The target is the maltogenic amylase-like C-terminal domain-containing protein from a Chloroflexota bacterium.

Target sequence: MSDSALFVPPDVVEKWQNALRTREPRALELAYALALALPAEDVAAALLPPTYNAMDTASVEMSSAARALLLEANAKYDALRRGAFKQVDLGNHQVLGFERFGEGEKLLIINNLSAQSQPLKFRDHAGREGWDILNRVEFIFPARVQLEPYEFLWLLVE

Starting minibinder: MKKEYEEEIEVDGEIYKHTFIIYTDDKGEKYPSMRYNRNQKIKEKNSKELSKKIYKILRKLEK

The two are predicted to dock like this:
Amino acid sequence: MSDSALFVPPDVVEKWQNALRTREPRALELAYALALALPAEDVAAALLPPTYNAMDTASVEMSSAARALLLEANAKYDALRRGAFKQVDLGNHQVLGFERFGEGEKLLIINNLSAQSQPLKFRDHAGREGWDILNRVEFIFPARVQLEPYEFLWLLVE
Amino acid sequence: MKKEYEEEIEVDGEIYKHTFIIYTDDKGEKYPSMRYNRNQKIKEKNSKELSKKIYKILRKLEK
């Protein structure tokens, strides 16, 4: 229970939920991705309230290609479905970072919950190799990155 | 400040396009975007070297 706890500052959650309520397309896509990447319904409830059905809403607002990409990635990586969960501090309150891991896989999941581009500095990851699951490209961590509004990354780091 | 420009990157005779989106903060530090061209097919044999060349460009920009 406590290892699955998710903390996002209340003002960030409030603005995030407003973006969902107003059906901002990028927020709806991110909500769909979060529903597939977060481990349990009670963890996801911090960002996706019980009365909100991200899967149904996103299927109306997302292209079938975008949905298929996320579903395929979820099916391929067991860590996303049954793996452990650990929130990570990326040094930016607007950006939710967490790991999903198990069976020799470790994924770093990064999410800009805000309507503004957000900076990150990679202290421990800079120069490390990884695989960008959604863009399907090999990737080397830069020292710094800027995330577009509601941008999310699914990175295989082990 | 945000600047966007496309670069052509050669790997083993193949030309790959990469769009750099670079944010510069008040101190002059550069923050690249993670955007990739999903329509571009990258030969598996070139993937790692392409990632290294992109990274080297980003390292030079950080100076």

Every structure and binding effect described here is a computational prediction, not a measurement.

## Positions 31 and 38

In which direction does Y31Q/R38L push predicted binding? Downward. Binder Y31, on the third strand, lies against target P119, K121 and R144 through Q146; glutamine keeps only R144 and Q146, probably missing the ring's broad surface. The pose shifts, and loop residue 38 trades a hydrogen bond to target N135 for nonpolar contacts. The starting sequence remains the working design.

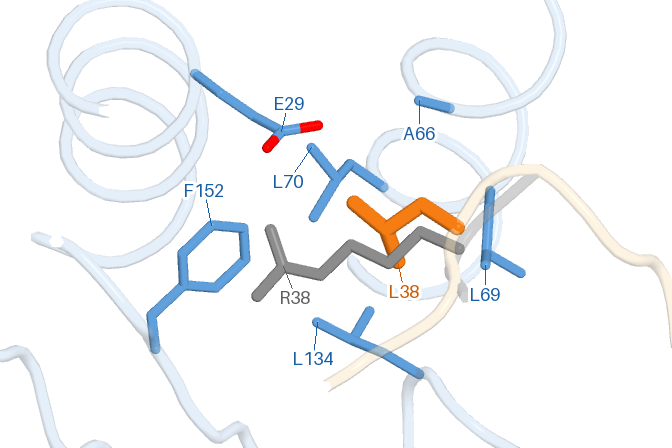
R38L (old side chain gray, new orange) near target A66, L69, L134 and F152 (blue), with the old binder laid onto the new pose. The close-ups each come from a single predicted structure, whose polar contacts are dashed; only those that persist from model to model count as bonds in the text.

## Positions 29 and 47

Does E29K/S47A compromise predicted binding? Yes, severely. Reversing the charge at binder position 29 removes its salt bridge to target K121, while alanine on the helix lacks the hydroxyl that binds target E138. The pose shifts, and either edit could be responsible.

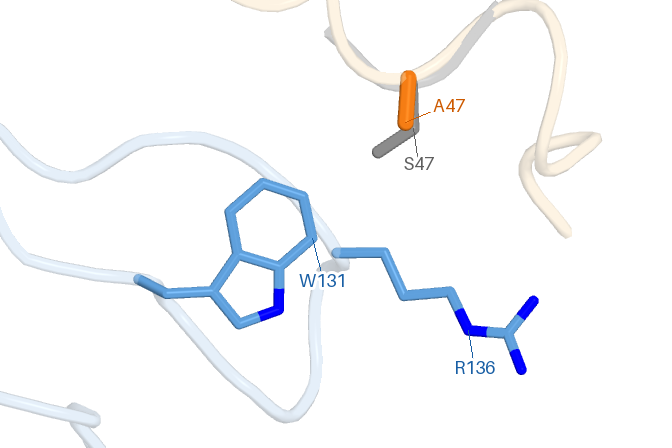
S47A near target W131 and R136, with the old binder laid onto the new pose.

## Positions 12 and 32

What is the verdict on D12N/P32V: help, hindrance or neither? A predicted help. Binder loop residue 12 has no lasting target contact either way. Valine keeps proline's contact with target P142 and backbone bond to Q146, and adds a backbone bond to R144. Unlike proline, it has an amide hydrogen to donate, which plausibly improves strand pairing. This variant becomes the working design.

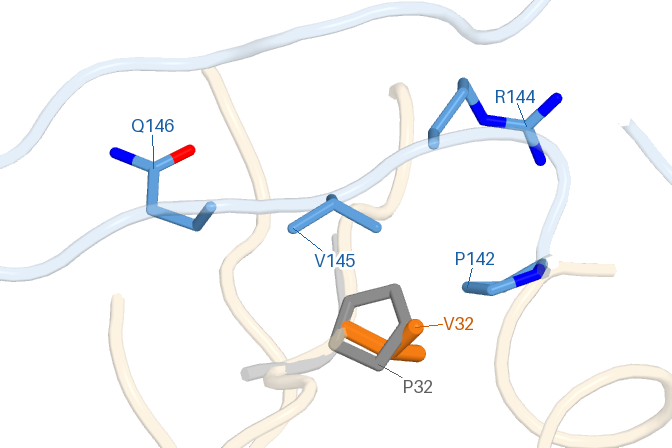
P32V beside target P142, R144, V145 and Q146.

## Positions 34, 35 and 51

Is M34L/R35L/S51G likely to harm binding? Yes, the predicted harm is large. Binder M34 reaches a hydrophobic patch of target F122, F139, P142, V145 and L155; shorter, branched leucine retains only F139 and V145. Binder residue 35 moves from target E151 to E148, glycine loosens the helix's contact with target E138, and the pose shifts. We set all three edits aside.

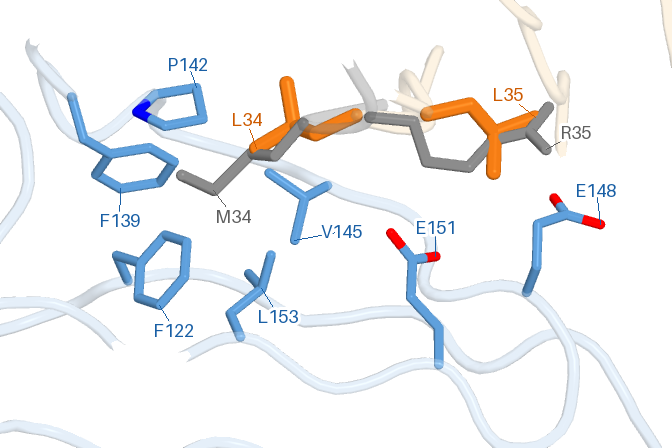
M34L/R35L with target F122, F139, V145, E148 and E151.

## Positions 60 and 62

If K60E/E62M were made, would binding suffer? Yes, badly, according to the prediction. Near the helix's end, binder E62 hydrogen-bonds to the backbone of target A143 and R144, which methionine's side chain cannot do. Position 60 makes no lasting contact, though its charge reversal might still matter.

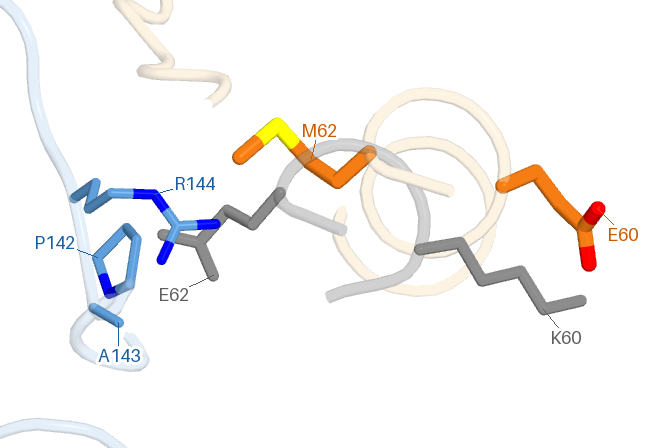
K60E/E62M with target P142, A143 and R144.

## Positions 47 and 51

Which way does S47A/S51G move predicted binding? Nowhere; it stays about level. Binder A47 loses the serine side chain's hydrogen bond to target E138, but bonds backbone to backbone with it and touches target W131. Binder G51 only grazes the surface. Gains and losses may cancel, and the working design is unchanged.

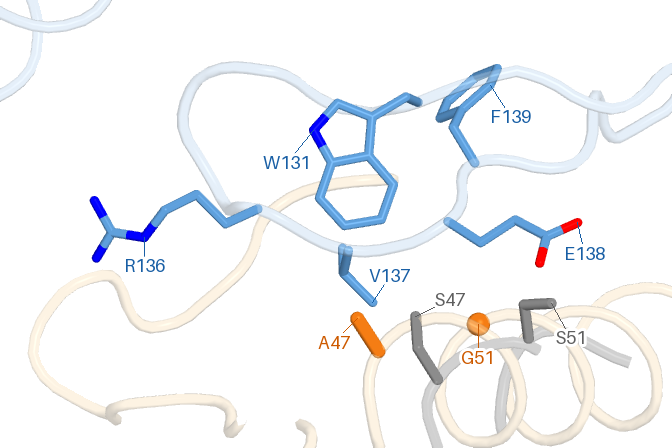
S47A/S51G along target W131, V137, E138 and F139.

## Positions 23 and 62

Does Y23L/E62R weaken modelled binding relative to the working design? Yes, greatly. Leucine lacks the hydroxyl with which binder Y23, on the second strand, bonds to target E148. Arginine brings positive charge to a position near target R144. Both are plausible costs, but the variant has no reliable pose to inspect.

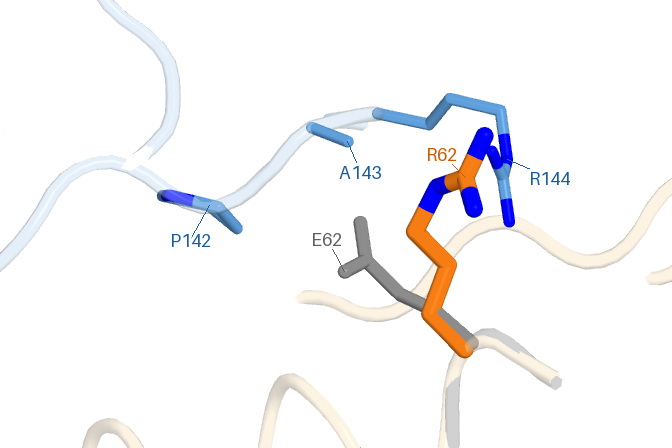
E62R near target A143 and R144, with the variant laid onto the earlier design's pose.

## Positions 35 and 62

Is R35I/E62M a help, a hindrance or neither? A help, in the model. Binder residue 35 leaves target E151, and M62 merely brushes target R144. Meanwhile, binder Y23 gains target S117, and binder S33 gains target Q146 and a hydrogen bond to E148. Isoleucine favors strands and may steady this edge. E62M evidently need not be harmful, and both edits enter the working design.

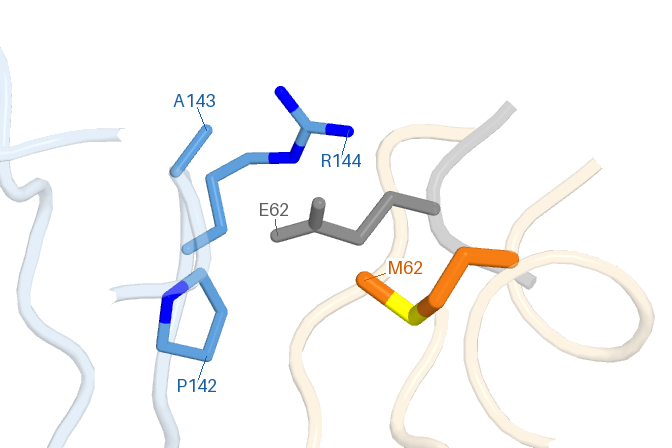
E62M beside target P142, A143 and R144.

## Positions 34 and 51

Should we expect M34L/S51G to harm binding? Yes, it is likely harmful. Binder L34 actually meets target F139 and V145 more closely than methionine now does. However, glycine gives up serine's hydrogen bond to the target's E138 backbone, and binder Y23 loses target S117. Better local packing does not ensure a better interface.

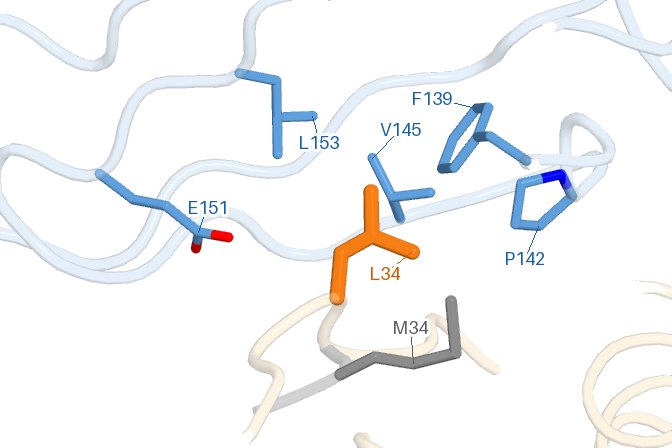
M34L among target F139, V145 and E151.

## Positions 34 and 47

With M34L/S47A, would predicted binding suffer? Yes, heavily. Binder L34 rests against target P142 and V145, and residue 47 moves from target V137 to E138. Binder Y23 loses target S117, and binder S33 loses target Q146 and E148. Every variant carrying M34L has fallen behind, which casts suspicion on leucine without isolating it.

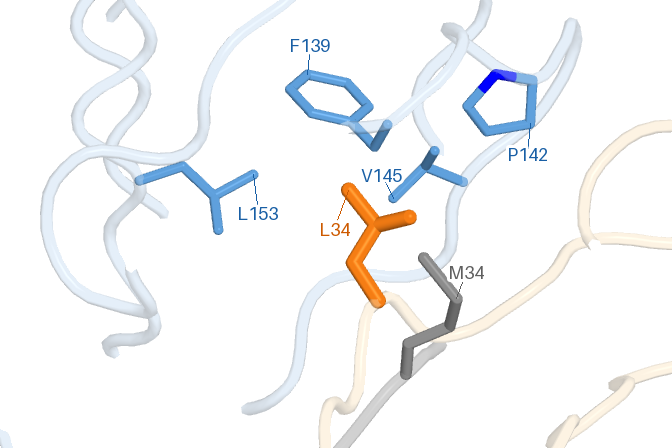
M34L against target F139, P142 and V145.

## Positions 38 and 51

Where does R38N/S51K take predicted binding? Sharply downward. Asparagine cannot preserve binder R38's salt bridge to the target's E29. Lysine is much longer than binder S51, which sits tight against target E138, so crowding is possible. No trustworthy pose emerges to confirm either explanation.

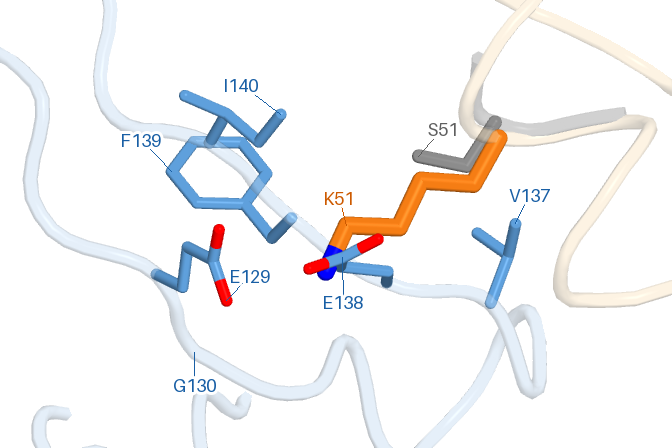
S51K near target E138, F139 and I140, with the variant laid onto the earlier design's pose.

## Positions 32 and 34

Does V32A/M34H compromise computed binding? Yes, drastically. Alanine offers less surface to target P142 and favors strands less than valine, while histidine brings a polar ring toward target F139. With the pose uncertain, these remain chemical inferences.

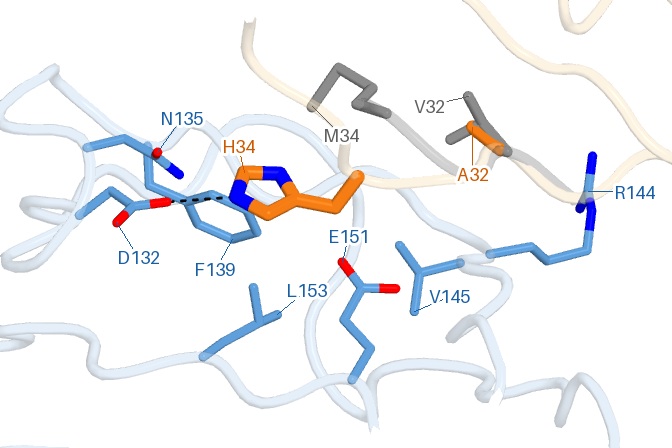
V32A/M34H with target F139, R144, V145 and E151.

## Positions 23, 29 and 38

How should we judge Y23R/E29D/R38K? As a major predicted hindrance. Binder R23 looks well connected, hydrogen-bonding to target S117 and Q146 and pairing with E148. But the shorter binder D29 loses its salt bridge to target K121, and binder K38 loses the one to target E29. Keeping a charge may be insufficient when the reach changes.

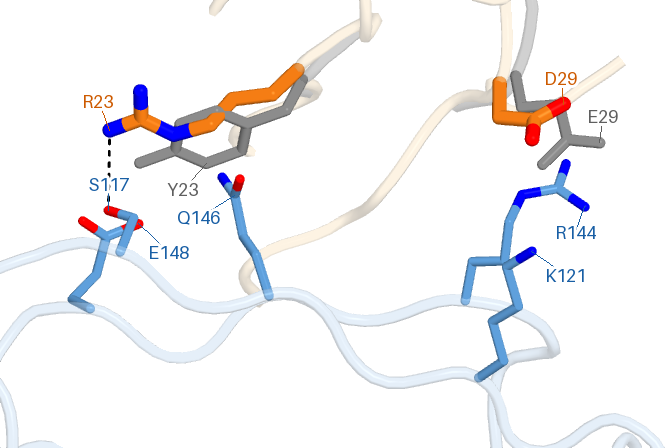
Y23R/E29D with target S117, K121, Q146 and E148.

## Positions 14, 32 and 51

Is E14D/V32L/S51G expected to hurt binding? Yes, substantially. Binder position 14 stays clear of the target, and G51 again only skims it. Binder L32 preserves the backbone bonds to target R144 and Q146 but loses P142, while binder Y23 loses target S117 and E148. Valine's compact shape may suit this strand better.

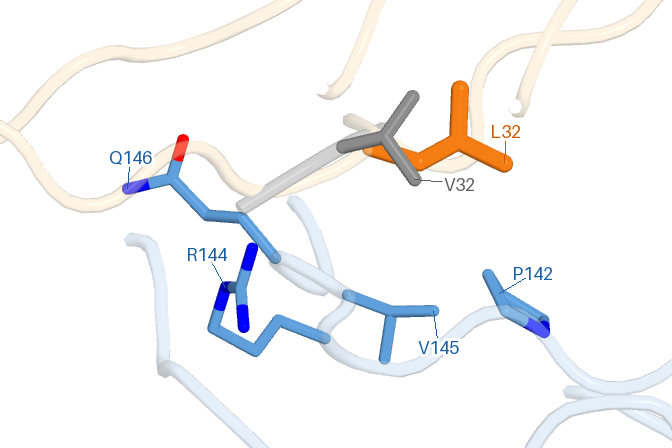
V32L beside target P142, R144 and Q146.

## Positions 45, 47 and 51

If K45E/S47A/S51G were made, would binding suffer? No, it is predicted to improve. Binder A47 meets target W131 and bonds to the E138 backbone. Although G51 surrenders a hydrogen bond, binder K48 and L50 now lean on target E138 and V137, suggesting that small residues let the helix settle. Position 45 has no lasting contact. The other two edits were neutral earlier, so K45E or the intervening R35I/E62M may make the difference. This becomes the working design.

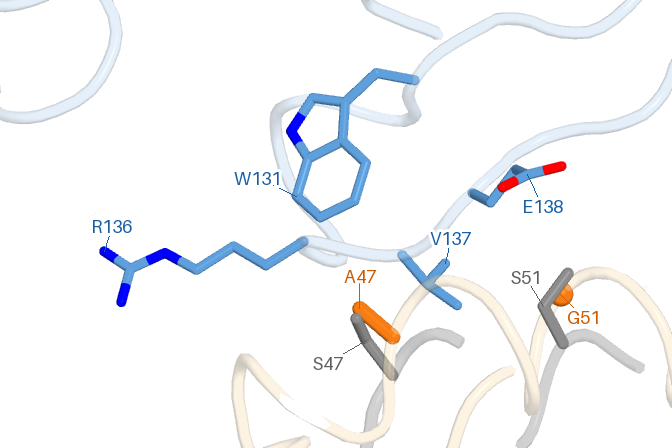
S47A/S51G against target W131, V137 and E138.

## Positions 41 and 55

In which direction does K41Y/Y55I push modelled binding? Steeply downward. Tyrosine removes a positive charge from the binder loop near target R136, but finds no lasting partner. On the helix, I55 keeps target I140 and adds F139. These local changes do not explain the decline, though binder Y23 and S33 lose contacts elsewhere.

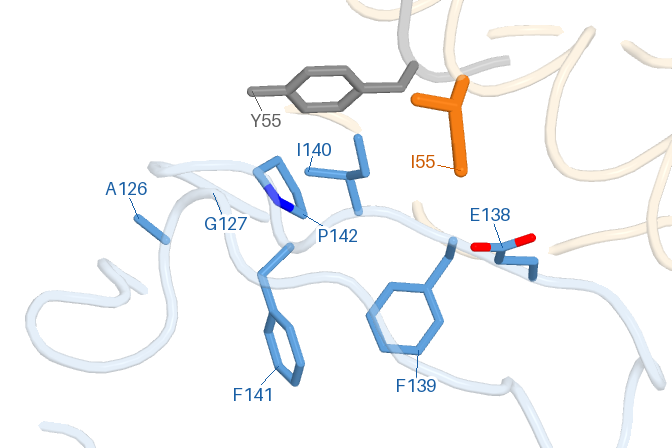
Y55I near target F139, I140 and F141.

## Positions 23 and 29

Does Y23F/E29N compromise predicted binding? Yes, by a wide margin. Binder F23 still touches target Q146 and E148 but has no hydroxyl to bond with E148. Neutral binder N29 loses the salt bridge to target K121. Both edits remove polar interactions, and their costs cannot be separated.

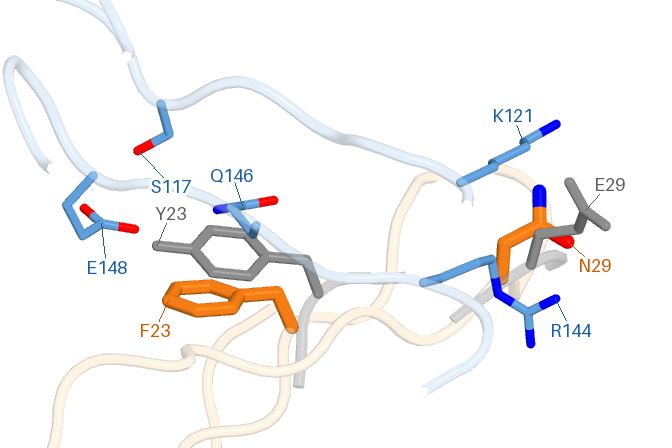
Y23F/E29N with target K121, R144, Q146 and E148.

## What this target wants

The best design carries D12N/P32V/R35I/K45E/S47A/S51G/E62M. Its predicted binding is far better than the starting design's, and its interface is modelled with confidence.

Final sequence: MKKEYEEEIEVNGEIYKHTFIIYTDDKGEKYVSMIYNRNQKIKEENAKELGKKIYKILRKLMK

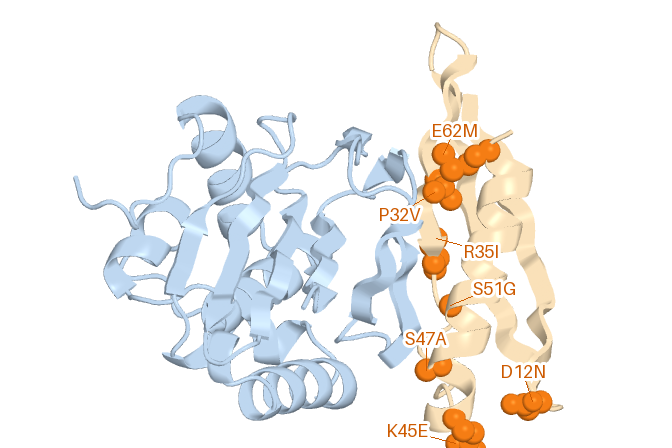
The final complex, with the target pale blue, the binder pale orange and the changed side chains as orange spheres.

The predictions favor a binder strand paired with target R144 and Q146. Valine at binder position 32 supplies backbone bonds and contact with target P142. Around it, they favor Y31's broad ring across target P119 and K121, E29's long acidic side chain reaching target K121, Y23 and S33 offering hydroxyls to target E148, and flexible M34 against target F139.

On the binder helix, they accommodate small residues at 47 and 51 near target W131 and E138, with L50 against target V137 and Y55 against target I140.

They disfavor variants that shorten, neutralize or reverse binder E29, replace Y23, Y31, V32, M34 or R38, or put a long side chain at 51. Because every edit came with others, these preferences are inferences from combinations.